A binding site made entirely of loops poses an awkward chemical problem. On this PAAR repeat-containing protein, aromatic rings that can be buried away from water sit among acidic side chains and backbone groups that need polar partners, and a binder has to accommodate them all. The starting design was a 93-residue minibinder that met the site with an N-terminal loop and its first and third helices.

Target sequence: MRAHIYEGDHTTARGTVADGIDGVGYNGRRMGYIGAPVTCPACGTTGRIGKNGERFEQDWYGKVPALEDDLCLCACNPKPRLLASQHEWTVD

Starting binder: QNLPVLEVDLRLAKSPLQYGLLHFGGIYTNIMQIIKRRLLSPARIRAMIDEMVEAAREHLRENPDLSPADRRRLRRQFRHFERTLRRRLRELQ

A model of the two together, with the target as the first chain:
């Protein structure tokens, strides 16, 4: 089971998910999505969320939800992974 | 009981396709969390799944002018939701 990522969640390189899906959220934080910008202080670039593994691509206003351990596609090598701030909302 | 609720703003939906995907996607997601966290009895959860399935069928009937592609997209999504929820409910026992 993999937790949903939300705007404001961090990466293994201290990055931060900088956008979320308008109209979809929990506790005031929008749901993160594939392609969302992620700031990365380790390399100084802004990355984008990339898929790590398959998922059912449920449509959330035209966006695919980001999951725990998805990649931050910034200049870092290896690419940082997304860290979930919660494990109440998960997918299989 | 205090049930988990994913916040979905349906005012942003611009079509019956988008409304159907978002509305029933939200219901699906909420029922899945109820199952995972064992927040309700299996009988109550089964009733919620049945209600969602019937409402999803009604959405398709109420929107006869959906394109064939959009109708197929909704049917595929709704079938996935039902099958996944019913499987997970069986596994809960």
């Amino acid at each position: 089971m993999r937790a949903h990522i939300y705007e404001g969640d961090h990466t293994t390189a201290r990055g931060t998910v900088a956008d979320g899906i308008d109209g979809v959220g929990y506790n005031g934080r929008r749901m993160g999505y594939i392609g969302a910008p992620v700031t990365c202080p380790a390399c100084g670039t802004t990355g984008r969320i990339g898929k790590n593994g398959e998922r059912f691509e449920q449509d959330w206003y035209g966006k695919v939800p980001a999951l725990e351990d998805d990649l931050c596609l910034c200049a870092c090598n290896p690419k940082p992974r997304l860290l979930a701030s919660q494990h109440e909302w998960t997918v299989d | 009981q205090n049930l988990p609720v994913l916040e979905v703003d349906l005012r942003l939906a611009k079509s019956p396709l988008q409304y159907g995907l978002l509305h029933f996607g939200g219901i699906y997601t909420n029922i899945m969390q109820i199952i995972k966290r064992r927040l309700l009895s299996p009988a109550r959860i089964r009733a919620m799944i049945d209600e969602m399935v019937e409402a999803a069928r009604e959405h398709l009937r109420e929107n006869p002018d959906l394109s064939p592609a959009d109708r197929r997209r909704l049917r595929r999504q709704f079938r996935h939701f039902e099958r996944t929820l019913r499987r997970r409910l069986r596994e809960l026992q």

None of these binders was made or tested; their structures and binding outcomes are all predictions. Each variant was built on the running best, initially the starting design, and compared with it.

Put simply, p.His80Asp was predicted to leave the binder sticking about as tightly as before. In helix 3, histidine had rested against the target's Phe56, whereas aspartate found no lasting partner. That contact seemed dispensable, but the substitution was not kept.

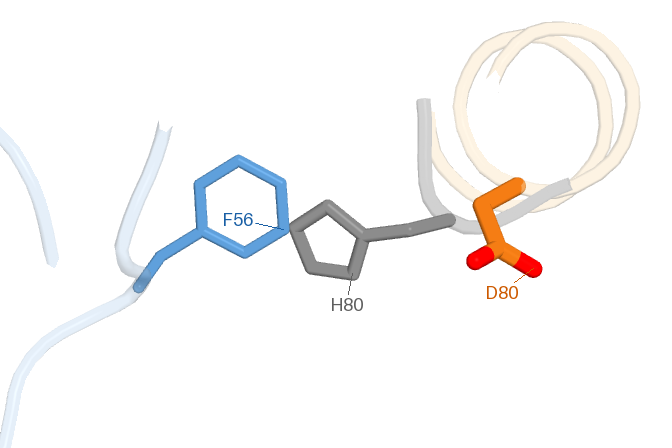
The binder's p.His80Asp is shown beside target Phe56, with the old side chain gray, the new one orange and the target blue. Here and below, any dashes link polar atoms that lie close in one sampled model; only those that persist from model to model count as bonds in the text.

Computationally, the binder carrying p.Glu7Thr and p.Gln77Ala bound less well than the running best. Its loop residue Glu7 had lain along target Gly25 and Tyr26 and hydrogen-bonded to the backbones of Gly25 and Asn27, while its Gln77 met target Phe56. The variant could not be placed reliably, and neither substitution could be singled out.

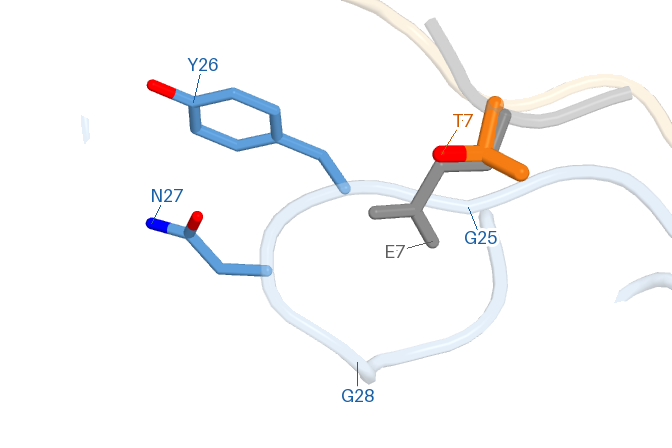
The p.Glu7Thr site is shown with target Gly25, Tyr26, Asn27 and Gly28.

The sequence containing p.Gln77Met was predicted to bind more tightly, and became the running best. Both side chains reached from helix 3 to target Phe56, but nonpolar methionine may have suited the ring better in this setting. Elsewhere, binder Val8 gained contact with target Trp60 and binder Met32 with target Met1, although binder Lys36 lost its hydrogen bonds to target Thr90.

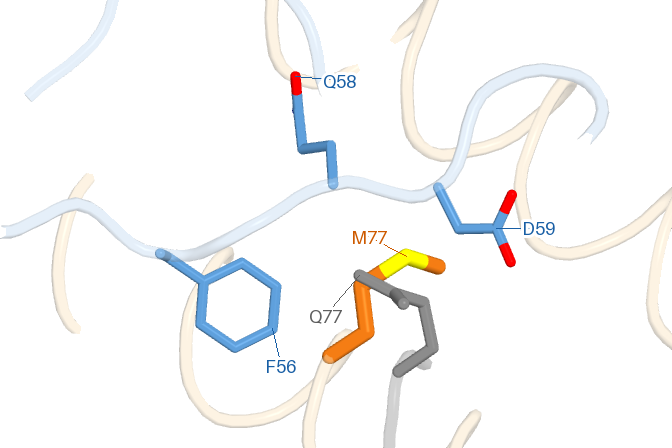
The p.Gln77Met site is shown with target Phe56, Gln58 and Asp59.

Given p.Met32Lys, the binder was expected to bind far worse. Methionine in helix 1 had leaned on the target's Met1, and lysine held no stable contact in its place. Putting a charge into a nonpolar pairing was a plausible cause, and methionine stayed.

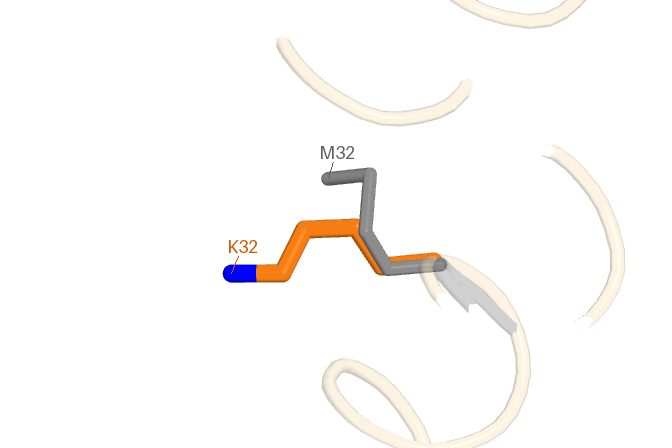
The p.Met32Lys site is shown with the old binder laid onto the new pose and no target residue close enough to draw.

The p.Gln33Phe variant bound far more tightly than the running best in the model, and replaced it. Glutamine in helix 1 had touched target Trp89; phenylalanine kept that contact and also reached target Glu88. An aromatic ring probably covered the tryptophan's broad surface better than a polar amide could.

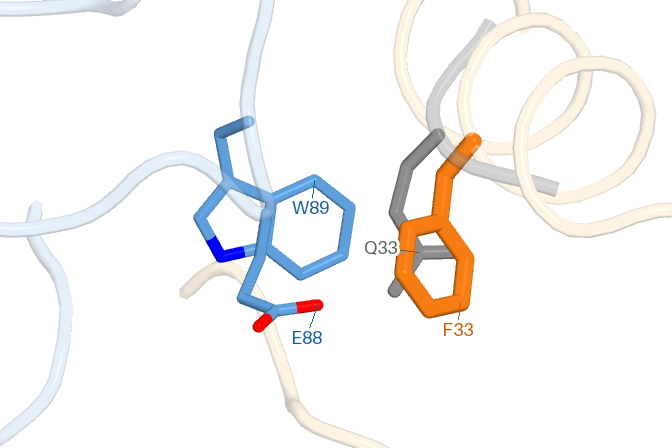
The p.Gln33Phe site is shown with target Glu88 and Trp89.

In short, p.Met77Gln made the predicted grip far looser, so methionine was retained. Glutamine still met target Phe56, but the distant binder Glu7 lost contact with target Tyr26 and its hydrogen bond to Asn27. The cost may have come from a shift in how the whole binder sat.

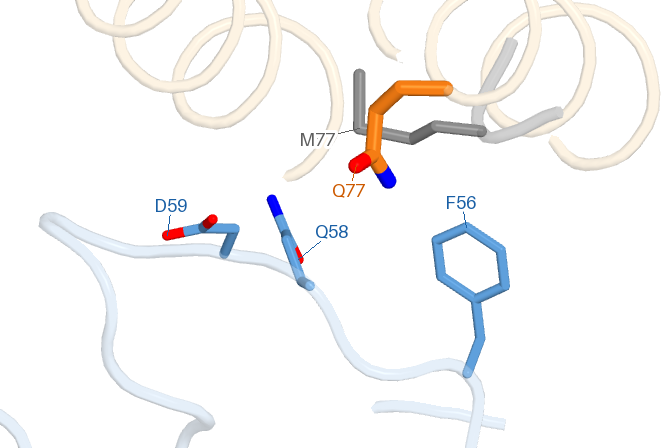
The p.Met77Gln site is shown with target Phe56, Gln58 and Asp59.

In computed binding, the design carrying p.Met32Ser compared very unfavorably with the running best. Serine gave up the contact with target Met1 and only grazed Thr90. With both a long charged residue and a small polar one faring badly, the position appeared to need nonpolar bulk.

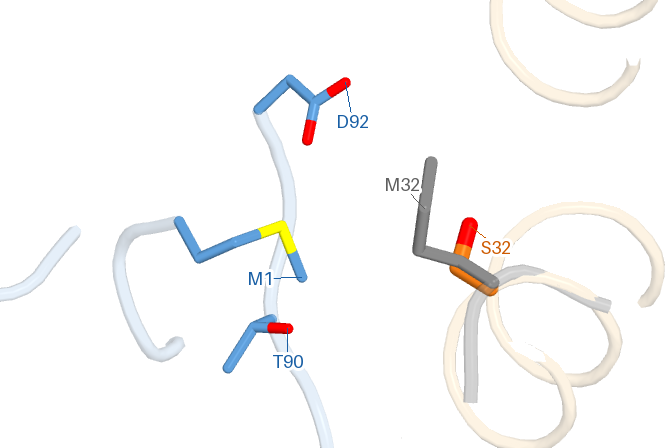
The p.Met32Ser site is shown with target Met1, Thr90 and Asp92.

The sequence containing p.Arg87Lys was modelled as binding more loosely. Arginine in helix 3 had formed a salt bridge with target Asp92, which lysine did not maintain. The charge was unchanged, so arginine's longer reach and broad guanidinium group probably mattered.

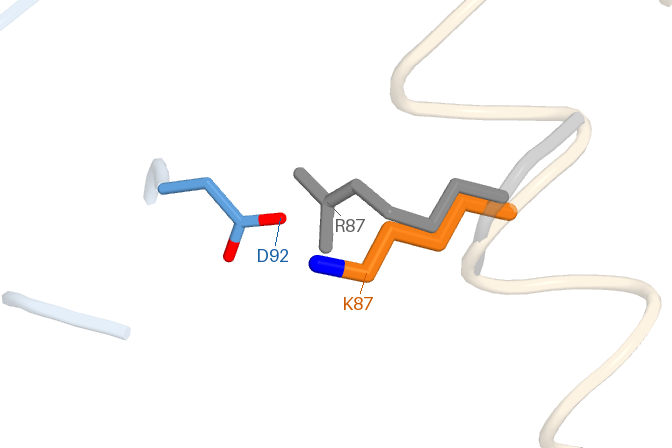
The p.Arg87Lys site is shown with target Asp92.

With p.Asp9Ala and p.Tyr28Phe, the binder was expected to bind far worse. Its loop residue Asp9 had used its backbone to hydrogen-bond with target Gly23 and Tyr61, while Tyr28 in helix 1 brushed target Gln58, Val91 and Asp92. Alanine retains those backbone groups, and no trustworthy bound arrangement emerged, so the contacts left the loss unexplained.

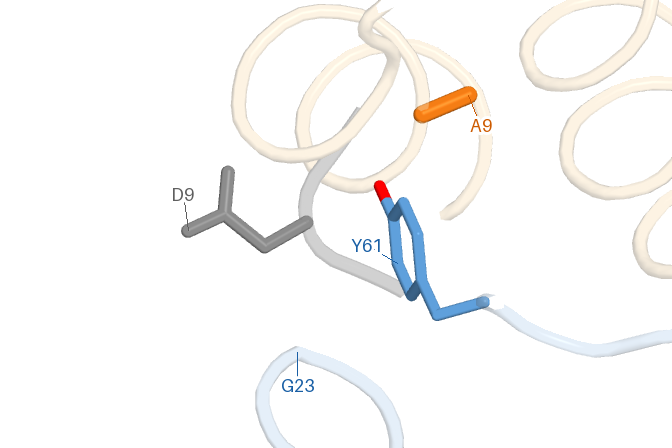
The p.Asp9Ala site is shown with target Gly23 and Tyr61, the variant laid onto the earlier design's pose.

The variant combining p.Val5Gln and p.Met32Lys had far weaker predicted binding than the running best. Binder loop position 5 skimmed target Tyr26 and Trp89 with either side chain. The lysine hydrogen-bonded to the backbone of target Thr90 but abandoned Met1. This fitted the earlier losses at binder position 32, though the pairing prevented a clean assignment.

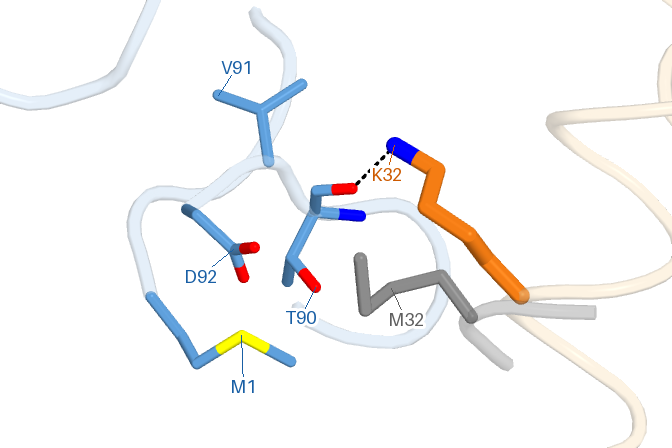
The p.Met32Lys site is shown with target Met1, Thr90, Val91 and Asp92.

Put simply, p.Leu22Val with p.Arg73Lys made the modelled binder stick more tightly, and both were carried forward. Valine in helix 1 touched target Trp60 and Tyr61 as leucine had, and lysine in helix 3 preserved the salt bridge to target Asp59. Binder Glu7 gained a hydrogen bond to the backbone of target Gly28, hinting at a subtly altered fit that could not be credited to either substitution alone.

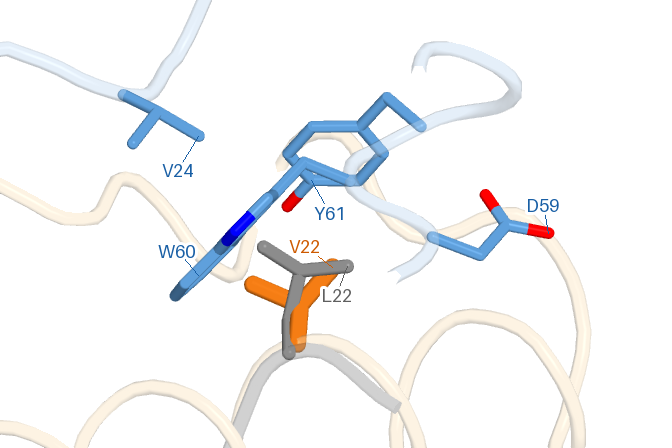
The p.Leu22Val site is shown with target Val24, Asp59, Trp60 and Tyr61.

Computationally, the binder carrying p.Val5Gln and p.Met77Gln bound more favorably and became the running best. Its position 5 remained peripheral, while Gln77 kept the contact with target Phe56 and added a hydrogen bond to the backbone of target Glu57. Binder Tyr28 and Arg37 also settled against target Gln58 and Glu88, respectively.

Alone, p.Met77Gln had been very costly. Here it had a companion substitution and a background containing Val22 and Lys73, which may have allowed its amide to find a polar partner.

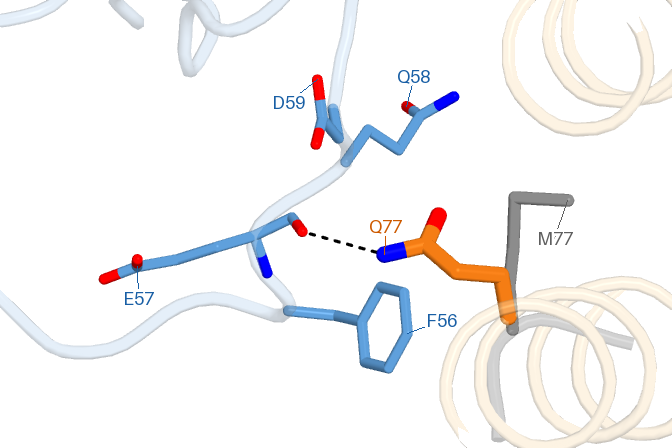
The p.Met77Gln site is shown with target Phe56, Glu57, Gln58 and Asp59.

The sequence containing p.Gln5His and p.Leu12Met bound with essentially unchanged predicted tightness and was not adopted. Histidine skimmed target Tyr26 and Trp89 just as glutamine had, and methionine took over leucine's contacts with target Asp22 and Tyr61. Both loop positions seemed to tolerate these exchanges.

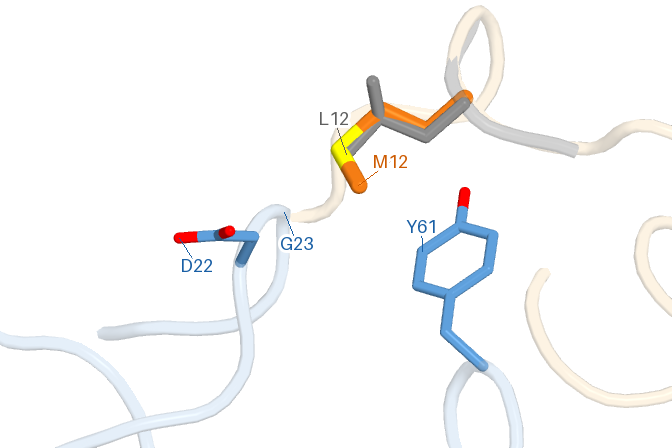
The p.Leu12Met site is shown with target Asp22, Gly23 and Tyr61.

Given p.Phe33Asp and p.Phe81Tyr, the binder was expected to bind worse. Aspartate still touched target Trp89 but lost Glu88, whose like charge may have repelled it. Tyrosine in helix 3 kept phenylalanine's contact with target Gln58 and added a hydrogen bond to it. Losing the ring at binder position 33 seemed the likelier cause, although the effects were not separated.

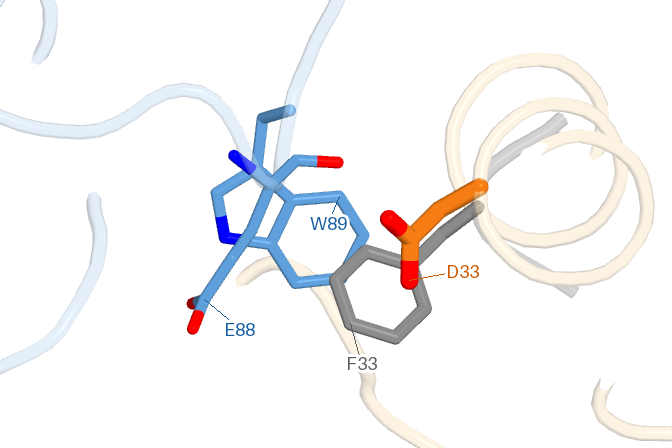
The p.Phe33Asp site is shown with target Glu88 and Trp89.

The variant with p.Leu10Asp and p.Leu21Arg was predicted to bind far less tightly than the running best. Binder loop position 10 only grazed target Tyr61 before and after, while arginine in helix 1 added a salt bridge to target Asp59, which leucine had simply touched. Binder Lys73, however, no longer nestled against that aspartate. Competition for it, or the loss of leucines supporting the binder's own fold, may have outweighed the new bridge.

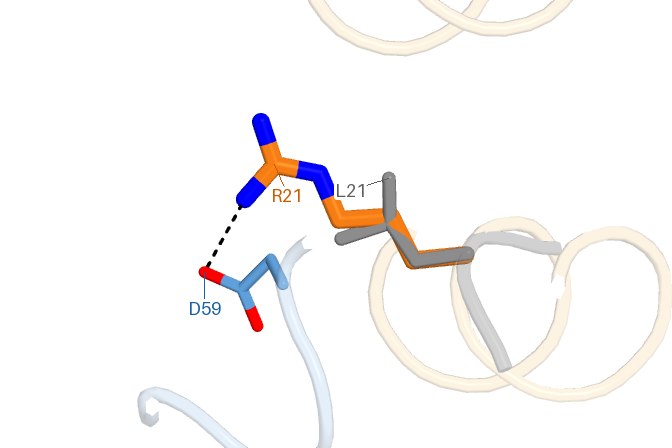
The p.Leu21Arg site is shown with target Asp59.

In plain terms, p.Val8Asn made the computed binding far weaker. Valine had made only light contact with target Gly23 and Trp60, and the variant had no dependable placement. Since valine sat between binder Glu7 and Asp9, both paired with the target's backbone, it may have held that stretch in shape in a way polar asparagine could not.

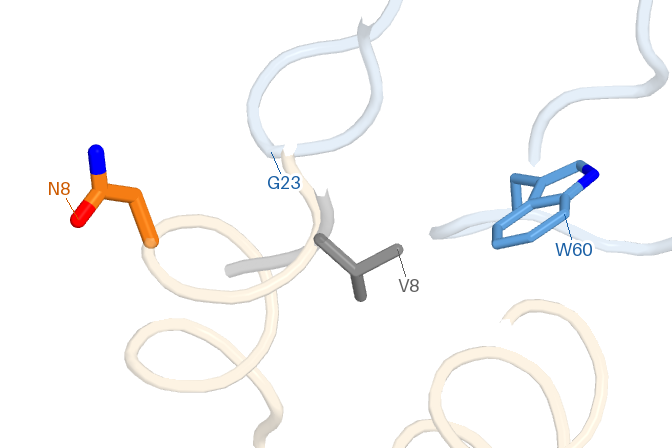
The p.Val8Asn site is shown with target Gly23 and Trp60, the variant laid onto the earlier design's pose.

The best design overall carried p.Val5Gln, p.Leu22Val, p.Gln33Phe and p.Arg73Lys, with position 77 back at its original glutamine. Its predicted binding was far better than the starting design's, and its interface was modelled with confidence.

Final binder: QNLPQLEVDLRLAKSPLQYGLVHFGGIYTNIMFIIKRRLLSPARIRAMIDEMVEAAREHLRENPDLSPADRRKLRRQFRHFERTLRRRLRELQ

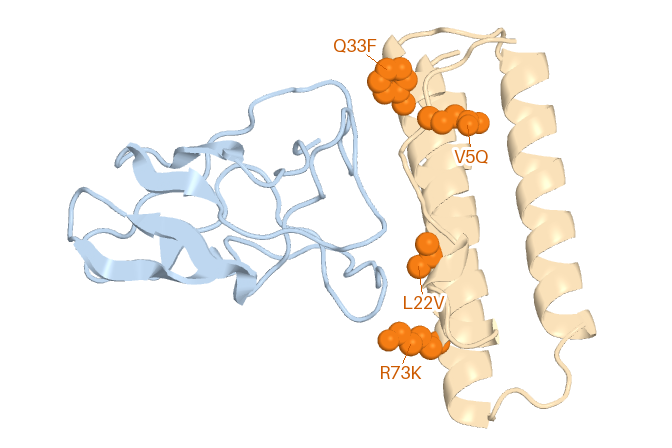
The final complex is shown with the target pale blue, the binder pale orange and the side chains that differ from the start as orange spheres.

Against this target, the predictions favored nonpolar bulk on helix 1: phenylalanine at binder position 33 against target Glu88 and Trp89, methionine at 32 against target Met1, and an aliphatic residue at 22 beside target Trp60 and Tyr61. In the binder's loop, they favored keeping Val8 between the backbone pairings of Glu7 and Asp9, while Leu6, never varied, lay in a hydrophobic patch. On helix 3, they favored arginine at 87 for target Asp92, with a positive residue at 73 facing target Asp59. Binder position 77 depended on context, with glutamine competitive where it also reached the target's backbone.

Binder positions 5, 12 and 80 appeared more forgiving. The predictions argued against polar replacements at 8 and 32, lysine at 87 and, less directly, aspartate at 33 or charges at 10 and 21 together. A new hydrogen bond or salt bridge was no guarantee of tighter predicted binding when hydrophobic side chains were given up along the way.